Target, a MIP18 family-like domain-containing protein: MVSETAVYEVLKGCYDPEIPINVVDLGLVYGVAVDGDAVIIDLTLTSVGCPLAGEVVAQVREAAKSLEGVSEATVNLVWSPPWMPNMASEEGKQMLSMMGVPI

Starting design, a 75-residue minibinder: PSELDAAARRLGFSPREIRILRRSFKHVSGRFYRRFLELAAGFSDDDLRRLIRLFARGDKRGGYDLFFRLALAYQ

Structure prediction before any mutation:
Amino acid sequence: MVSETAVYEVLKGCYDPEIPINVVDLGLVYGVAVDGDAVIIDLTLTSVGCPLAGEVVAQVREAAKSLEGVSEATVNLVWSPPWMPNMASEEGKQMLSMMGVPI
Amino acid sequence: PSELDAAARRLGFSPREIRILRRSFKHVSGRFYRRFLELAAGFSDDDLRRLIRLFARGDKRGGYDLFFRLALAYQ
Repeated sequence: MVSETAVYEVLKGCYDPEIPINVVDLGLVYGVAVDGDAVIIDLTLTSVGCPLAGEVVAQVREAAKSLEGVSEATVNLVWSPPWMPNMASEEGKQMLSMMGVPI
Repeated sequence: PSELDAAARRLGFSPREIRILRRSFKHVSGRFYRRFLELAAGFSDDDLRRLIRLFARGDKRGGYDLFFRLALAYQ
């Protein structure tokens, strides 16, 4: 059976193209639910008008589908609450700080 | 021509490898790229070669993983 932990781990391979930190450490994954062999991911982006949103969604969907036991992955793009840098993980905040992003 | 291109040429990477390297940073924001270069300027030639090799193969995940690990180690 696929676990939420395994989903989060594979999503660490998915990167924001403008701020190339993985979506998990950036705090862009608002939730993961596993329902049998289906995975549902609530994902946000750093800005509403991102022209590369479709590429990020596709990366996340395909990464989740790559896990053994997953037959279906749904990515819900959500905008509330709006992303802020303080939502990043402790590791993500360290990366953002090194890159000059105020927390 | 970026500082990263110049470093790659100095370290012996081929024109094809440099083209892939450029493509790896095509969509990165200017702010992030400038800071990346500032931090990478402090890396040894050996570490910089390892880093560039990953990006020049199109392995962006490996490249950024190594970059952040090196940046922490060098601070």

The site has two main parts. A target loop running from Y15 to I21 offers the rings of Y15 and P20, along with backbone groups available for hydrogen bonding. Beside it, a target helix presents a nonpolar patch made of M95, M98 and M99. The starting binder meets this surface with a loop (H27, V28, S29), helix 3 (F32, R35) and helix 5 (R61, Y64, D65, F67, F68, L72).

All structures and binding effects here are computed, so experiments might show something different.

## Design 1: Y64R

Y64R, in binder helix 5, ranks lower than the starting design and is not kept. The tyrosine rests against target P20. Arginine still reaches P20 and adds target Y15, while binder V28 loses its contact with P20 and binder F32 gains one with target V101. An aromatic ring is a good partner for proline, and a flexible, charged side chain probably covers it less well.

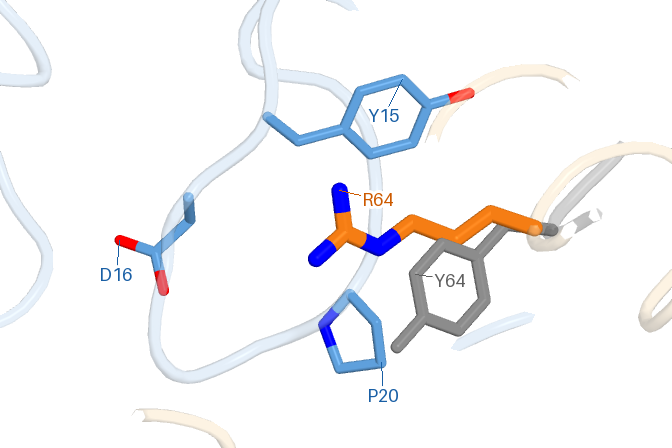
Y64R with target Y15, D16 and P20, showing the old side chain in gray, the new one in orange and target residues in blue. In every panel, a dashed line is a polar contact in that particular model; the text counts only contacts that most of the models share.

## Design 2: R61A

The helix 5 substitution R61A is predicted to be harmless but no help, so the starting design stays. Arginine lies against target G13 and Y15, whereas alanine reaches only Y15. The hydrogen bond from binder D65 to target Y15 also disappears, as does the contact of binder F68 with target M98. In this background, neither the long side chain nor that hydrogen bond appears to contribute much.

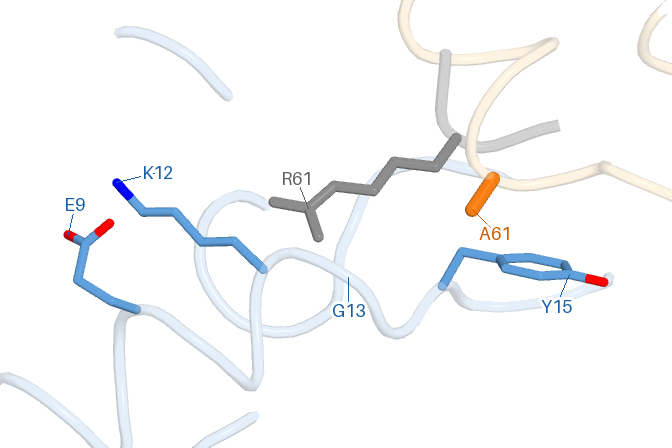
R61A with target E9, K12, G13 and Y15.

## Design 3: L48R

With L48R in binder helix 4, the modelled interface improves, and this becomes the best design so far. Neither leucine nor arginine makes a lasting contact with the target. The one gain is elsewhere, between binder F32 and target V101. The substitution may act indirectly through the binder's fold or charge, but the contacts do not establish how.

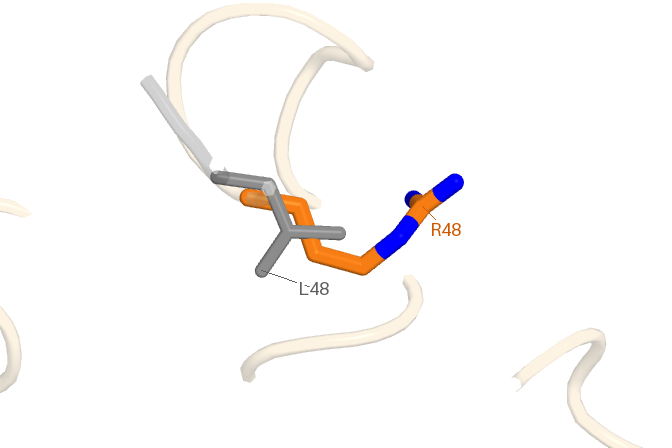
L48R, with no target residue near enough to be drawn.

## Design 4: K26P and S29G

Together, the binder loop substitutions K26P and S29G are predicted to improve binding, and both are carried forward with L48R. Position 26 has no persistent target partner before or after, and glycine keeps the backbone hydrogen bond that S29 makes with target E18. Binder H27 now touches target P17. Binder R61 leaves target Y15 to lie against target K12 and form a salt bridge with target E9, while binder D65 loses its hydrogen bond to Y15.

Proline restricts a backbone and glycine allows unusual turns, so the pair may help the loop adopt a shape that suits the site. Their separate contributions are unknown.

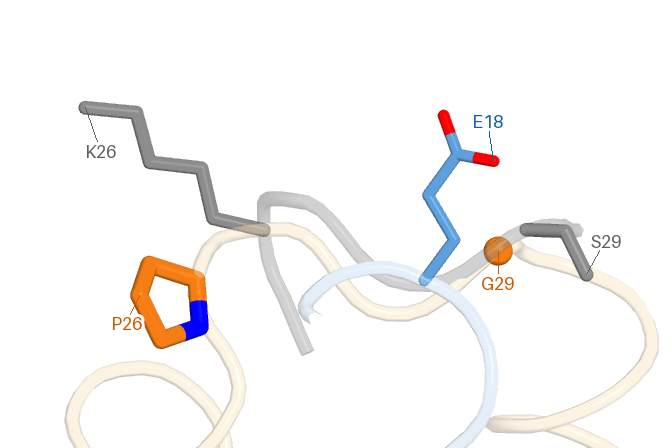
S29G and K26P with target E18.

## Design 5: F32Y

F32Y, in binder helix 3, ranks about level with the best design so far and is not adopted. Phenylalanine spans both parts of the site, touching target I19, P20, M99 and V101. Tyrosine exchanges P20 for target E18 and keeps the rest.

The surroundings rearrange: binder F25 and F68 pick up target P20, and binder P26 meets target P17. Meanwhile binder H27 loses target P17 and L52, and binder V28 loses its backbone hydrogen bond to P17. With the aromatic ring preserved, these gains and losses seem to balance.

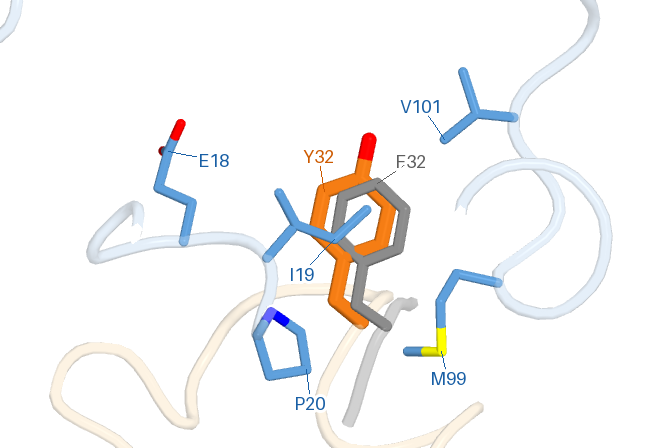
F32Y among target E18, I19, P20, M99 and V101.

## Design 6: D65W

D65W in helix 5 is predicted to be very harmful, and aspartate stays. The aspartate only grazes target Y15, and tryptophan finds no stable partner on the target. The losses fall in the binder loop, where H27 separates from target P17, and V28 loses both its backbone bond to P17 and its contact with target P20. Binder F25 meets P20 instead. Accommodating the bulky ring may shift the binder enough to disturb the loop.

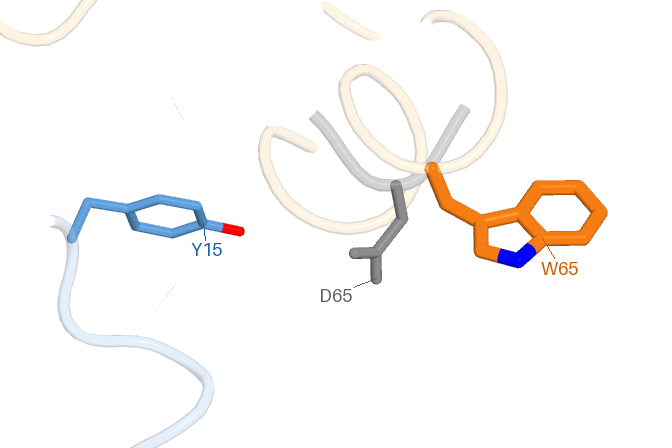
D65W beside target Y15.

## Design 7: F32V

By the model, the design with F32V is much less likely to bind, and it is set aside. Of the phenylalanine's target partners I19, P20, M99 and V101, valine retains only M99. The backbone hydrogen bond between binder G29 and target E18 also goes, although binder R61 regains target Y15. Nonpolar character alone seems insufficient here, as valine is probably too short to bridge the target's loop and helix.

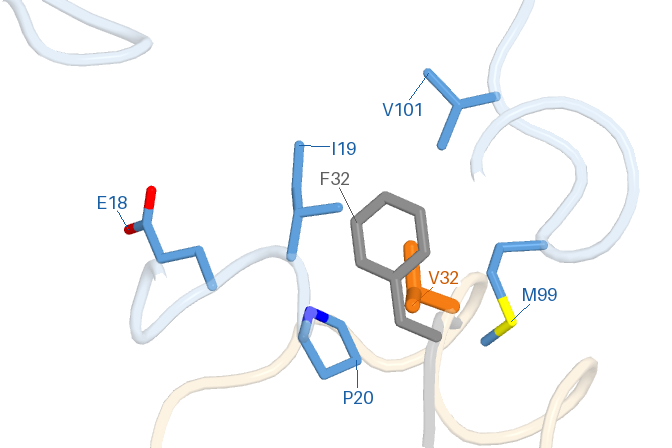
F32V with target E18, I19, P20, M99 and V101.

## Design 8: F25M

F25M, in the binder loop, is predicted to be helpful and joins L48R, K26P and S29G in the best design so far. Neither side chain engages the target consistently, and no contacts change elsewhere, so the interface does not explain the gain. One possibility is that flexible methionine fits more comfortably within the binder, just ahead of the loop residues that meet the target.

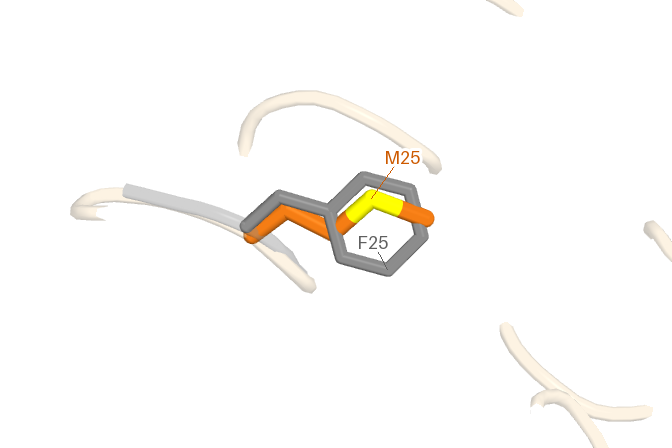
F25M, with no target residue close enough to appear.

## Design 9: H27N

The loop substitution H27N leaves the ranking essentially unchanged, and histidine is retained. Asparagine sits against target P17 and L52 just as histidine does, and the other contacts hold. This suggests that the position does not need a ring, provided that a polar side chain of similar reach fills the space.

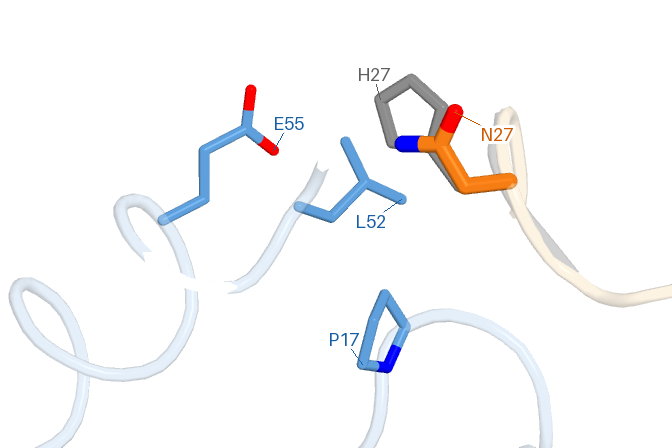
H27N with target P17, L52 and E55.

## Design 10: V28F and R61V

When V28F in the loop is combined with R61V in helix 5, the modelled interface deteriorates sharply, and neither is kept. Binder F28 still touches target P20 but lacks the backbone hydrogen bond to target P17. Binder V61 touches target G13 and Y15, but gives up arginine's contact with target K12, its salt bridge with target E9 and its hydrogen bond to the E9 backbone.

Binder G29 also loses its bond to target E18, and binder F32 loses P20. Crowding in the loop and removal of the positive charge are both plausible causes, and this design cannot separate them.

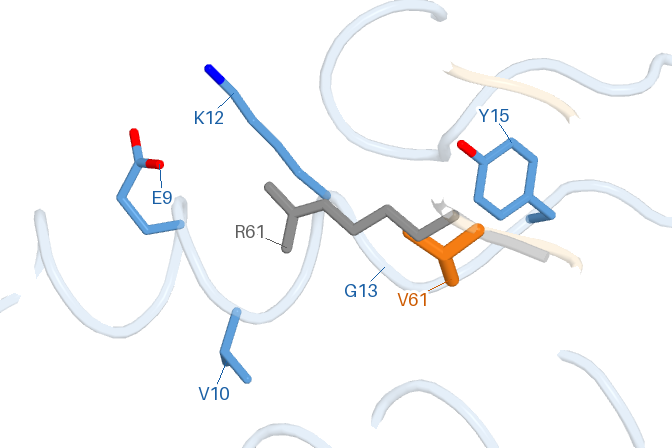
R61V with target E9, V10, K12, G13 and Y15.

## Design 11: K60I

K60I in helix 5 is predicted to impair binding and is dropped. In the best design so far, the lysine lies against target Y15, a contact that isoleucine does not maintain. The neighbouring binder R61 also loses its salt bridge and hydrogen bond with target E9. Lysine's long aliphatic stem can rest along an aromatic ring, and the shorter, branched isoleucine probably lacks the reach.

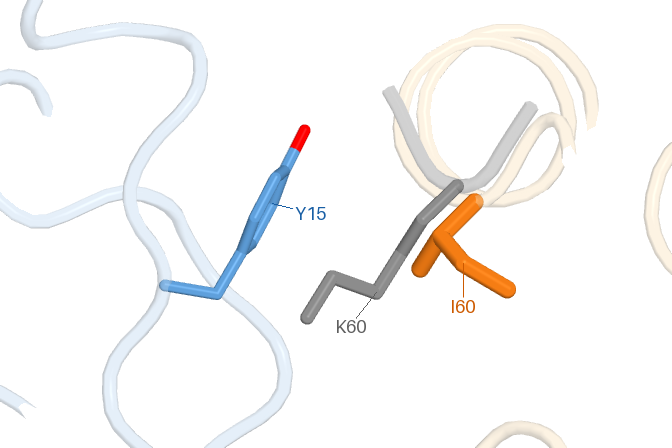
K60I next to target Y15.

## Design 12: F32N

The design carrying F32N ranks lower, so phenylalanine remains. The ring here touches target E18, I19, P20, M99 and V101. Asparagine replaces all that packing with a hydrogen bond to the E18 backbone, and binder R61 loses its hydrogen bond to the backbone of target E9. The new polar bond apparently does not make up for leaving the nonpolar surface uncovered.

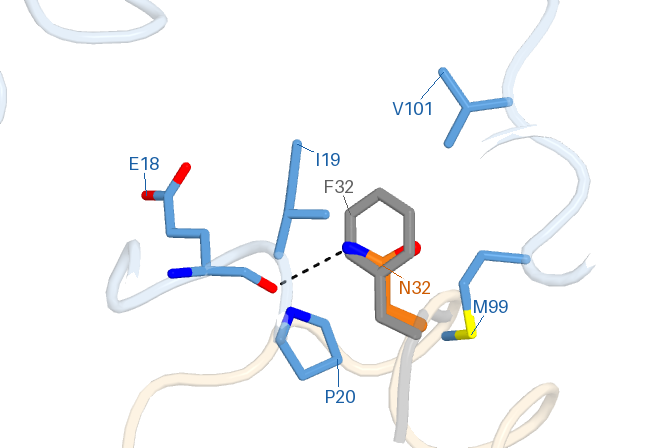
F32N with target E18, I19, P20, M99 and V101.

## Design 13: F32S and F68E

Pairing F32S in helix 3 with F68E in helix 5 is predicted to impair binding severely, and both are discarded. Serine only brushes target E18 and M99. Binder F68 normally covers target I21, M95, M98 and M99, of which glutamate keeps just M95. It forms a hydrogen bond with target N22, but also brings its negative charge close to that of target D25.

Binder F67 and A71 gain contacts on the methionine patch, while binder G29 loses its bond to E18 and binder R61 loses the salt bridge with target E9 and contact with target K12. Lost aromatic packing and charge repulsion could both contribute, in unknown shares.

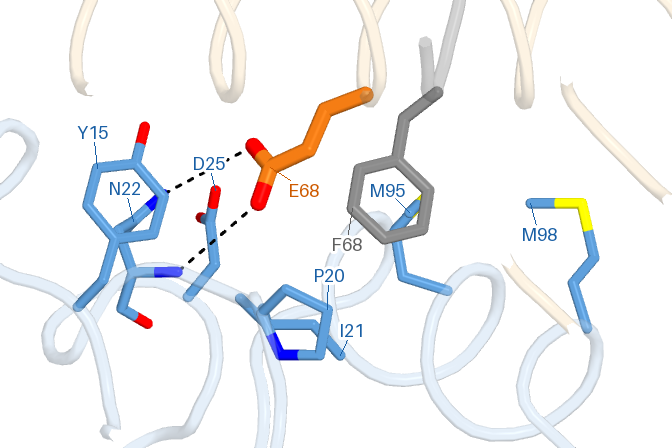
F68E with target residues including I21, N22, D25, M95 and M98.

## Design 14: H27S

H27S ranks far lower than the best design so far and is not carried forward. Serine hardly reaches target P17 and L52, against which histidine sits. Further along the binder, V28 loses target P20, G29 loses its backbone bond to target E18, and L39 loses target M98. Since asparagine is tolerated at this position, the likely problem is size: serine may be too small to hold the loop in place against the target.

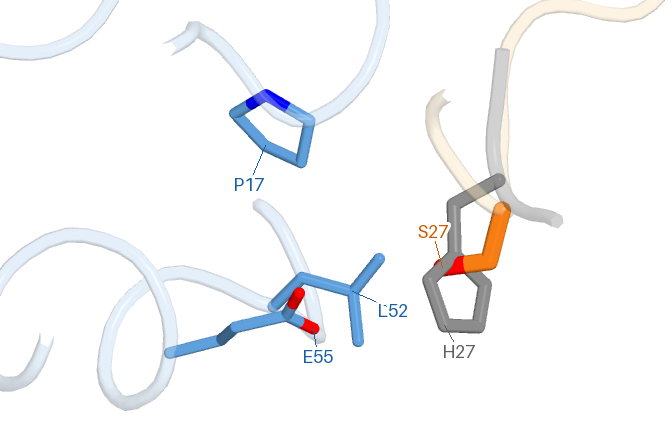
H27S with target P17, L52 and E55.

## Design 15: K60F

K60F makes the design less likely to bind, by the model, and lysine stays. Phenylalanine makes only glancing contact with target Y15, and nothing else changes at the interface. Placing aromatic rings near each other does not ensure that they stack. Both isoleucine and phenylalanine weaken or lose the Y15 contact, which suggests that lysine's flexible reach matters, perhaps along with its charge.

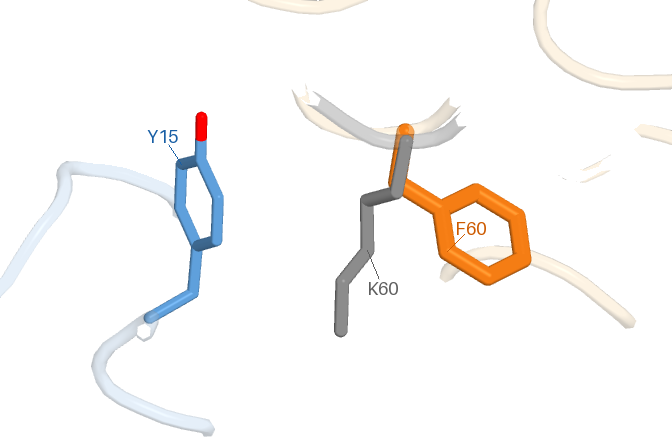
K60F beside target Y15.

## Design 16: F36W and R61Y

The combination of F36W in helix 3 and R61Y in helix 5 is predicted to be harmful and is not kept. Tryptophan makes fuller contact with target M99 than phenylalanine does. Tyrosine settles against target Y15, abandoning arginine's polar bonds to target E9 and its contacts with target K12 and G13.

Binder F67 gains target M95, and binder F68 trades target M99 for target D25 and E91. The binder loop loses its backbone hydrogen bonds to target P17 and E18. The added packing seems not to repay the lost polar interactions, though neither substitution can be blamed alone.

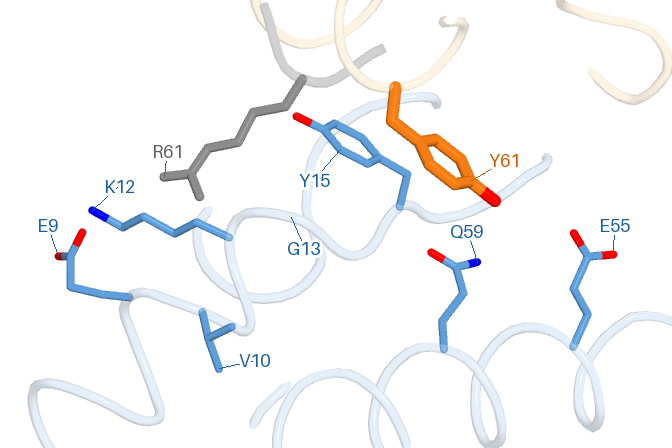
R61Y with target residues including E9, K12, G13 and Y15.

## Design 17: L72M

L72M, near the end of helix 5, is predicted to be harmless, with no gain, so leucine is retained. Leucine touches target Q94 and M98. Methionine keeps Q94, and binder Q75 takes up the contact with M98. This edge of the interface appears to accept either of these similarly sized nonpolar side chains.

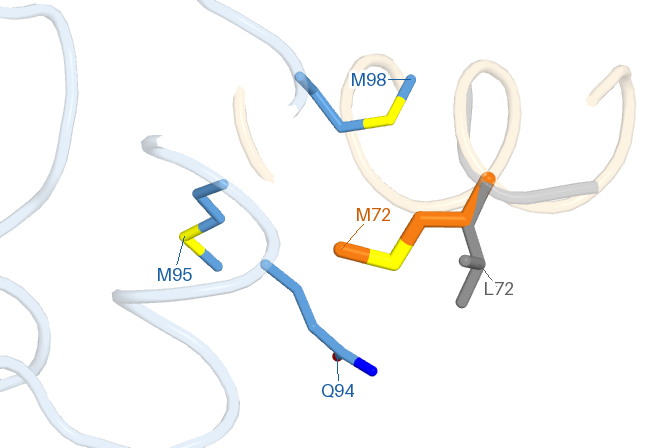
L72M with target Q94, M95 and M98.

## The final design

The best design overall is design 8: PSELDAAARRLGFSPREIRILRRSMPHVGGRFYRRFLELAAGFSDDDRRRLIRLFARGDKRGGYDLFFRLALAYQ

It carries F25M, K26P, S29G and L48R, ranks far higher than the starting design, and has a confidently predicted interface. Of the substituted residues, only G29 contacts the target consistently, and it does so through its backbone. The gains therefore probably come from how the binder presents the side chains it already has.

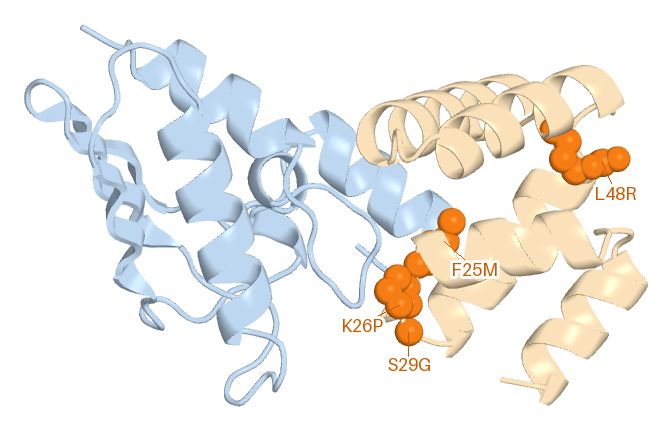
The whole final complex, with the target in pale blue, the binder in pale orange and side chains that differ from the start as orange spheres.

## What this target wants from a binder

The predictions favor aromatic side chains across the target's nonpolar centre. Binder position 32 bridges the target's E18 to P20 stretch and its M99 and V101. Phenylalanine or tyrosine suits it, whereas valine and asparagine rank lower. Binder F68 covers target I21 and the methionine patch, although its importance is not tested alone. Binder R35, L39, F67 and L72 surround that patch, with R35 also bonding to the backbone of target M98. Over target Y15 and P20, tyrosine is preferred to arginine at binder position 64.

The predictions also favor a binder loop that pairs backbone to backbone with the target, V28 with target P17 and G29 with target E18. Every large drop in ranking comes with the loss of one or both of these bonds. The best-ranked loop has M25, P26 and G29, and position 27 appears to need the reach of histidine or asparagine to meet target P17 and L52.

On helix 5, long basic side chains fit the modelled site, with binder K60 against target Y15 and binder R61 paired with target E9. The case for R61 is less certain, since alanine is tolerated before the salt bridge forms and its later replacements come with other substitutions. Away from the interface, arginine is favored over leucine at binder position 48.

The changes to avoid in the binder, by these predictions, are shrinking position 32, serine at 27, isoleucine or phenylalanine at 60, tryptophan at 65, and probably an acidic residue at 68, close to target D25.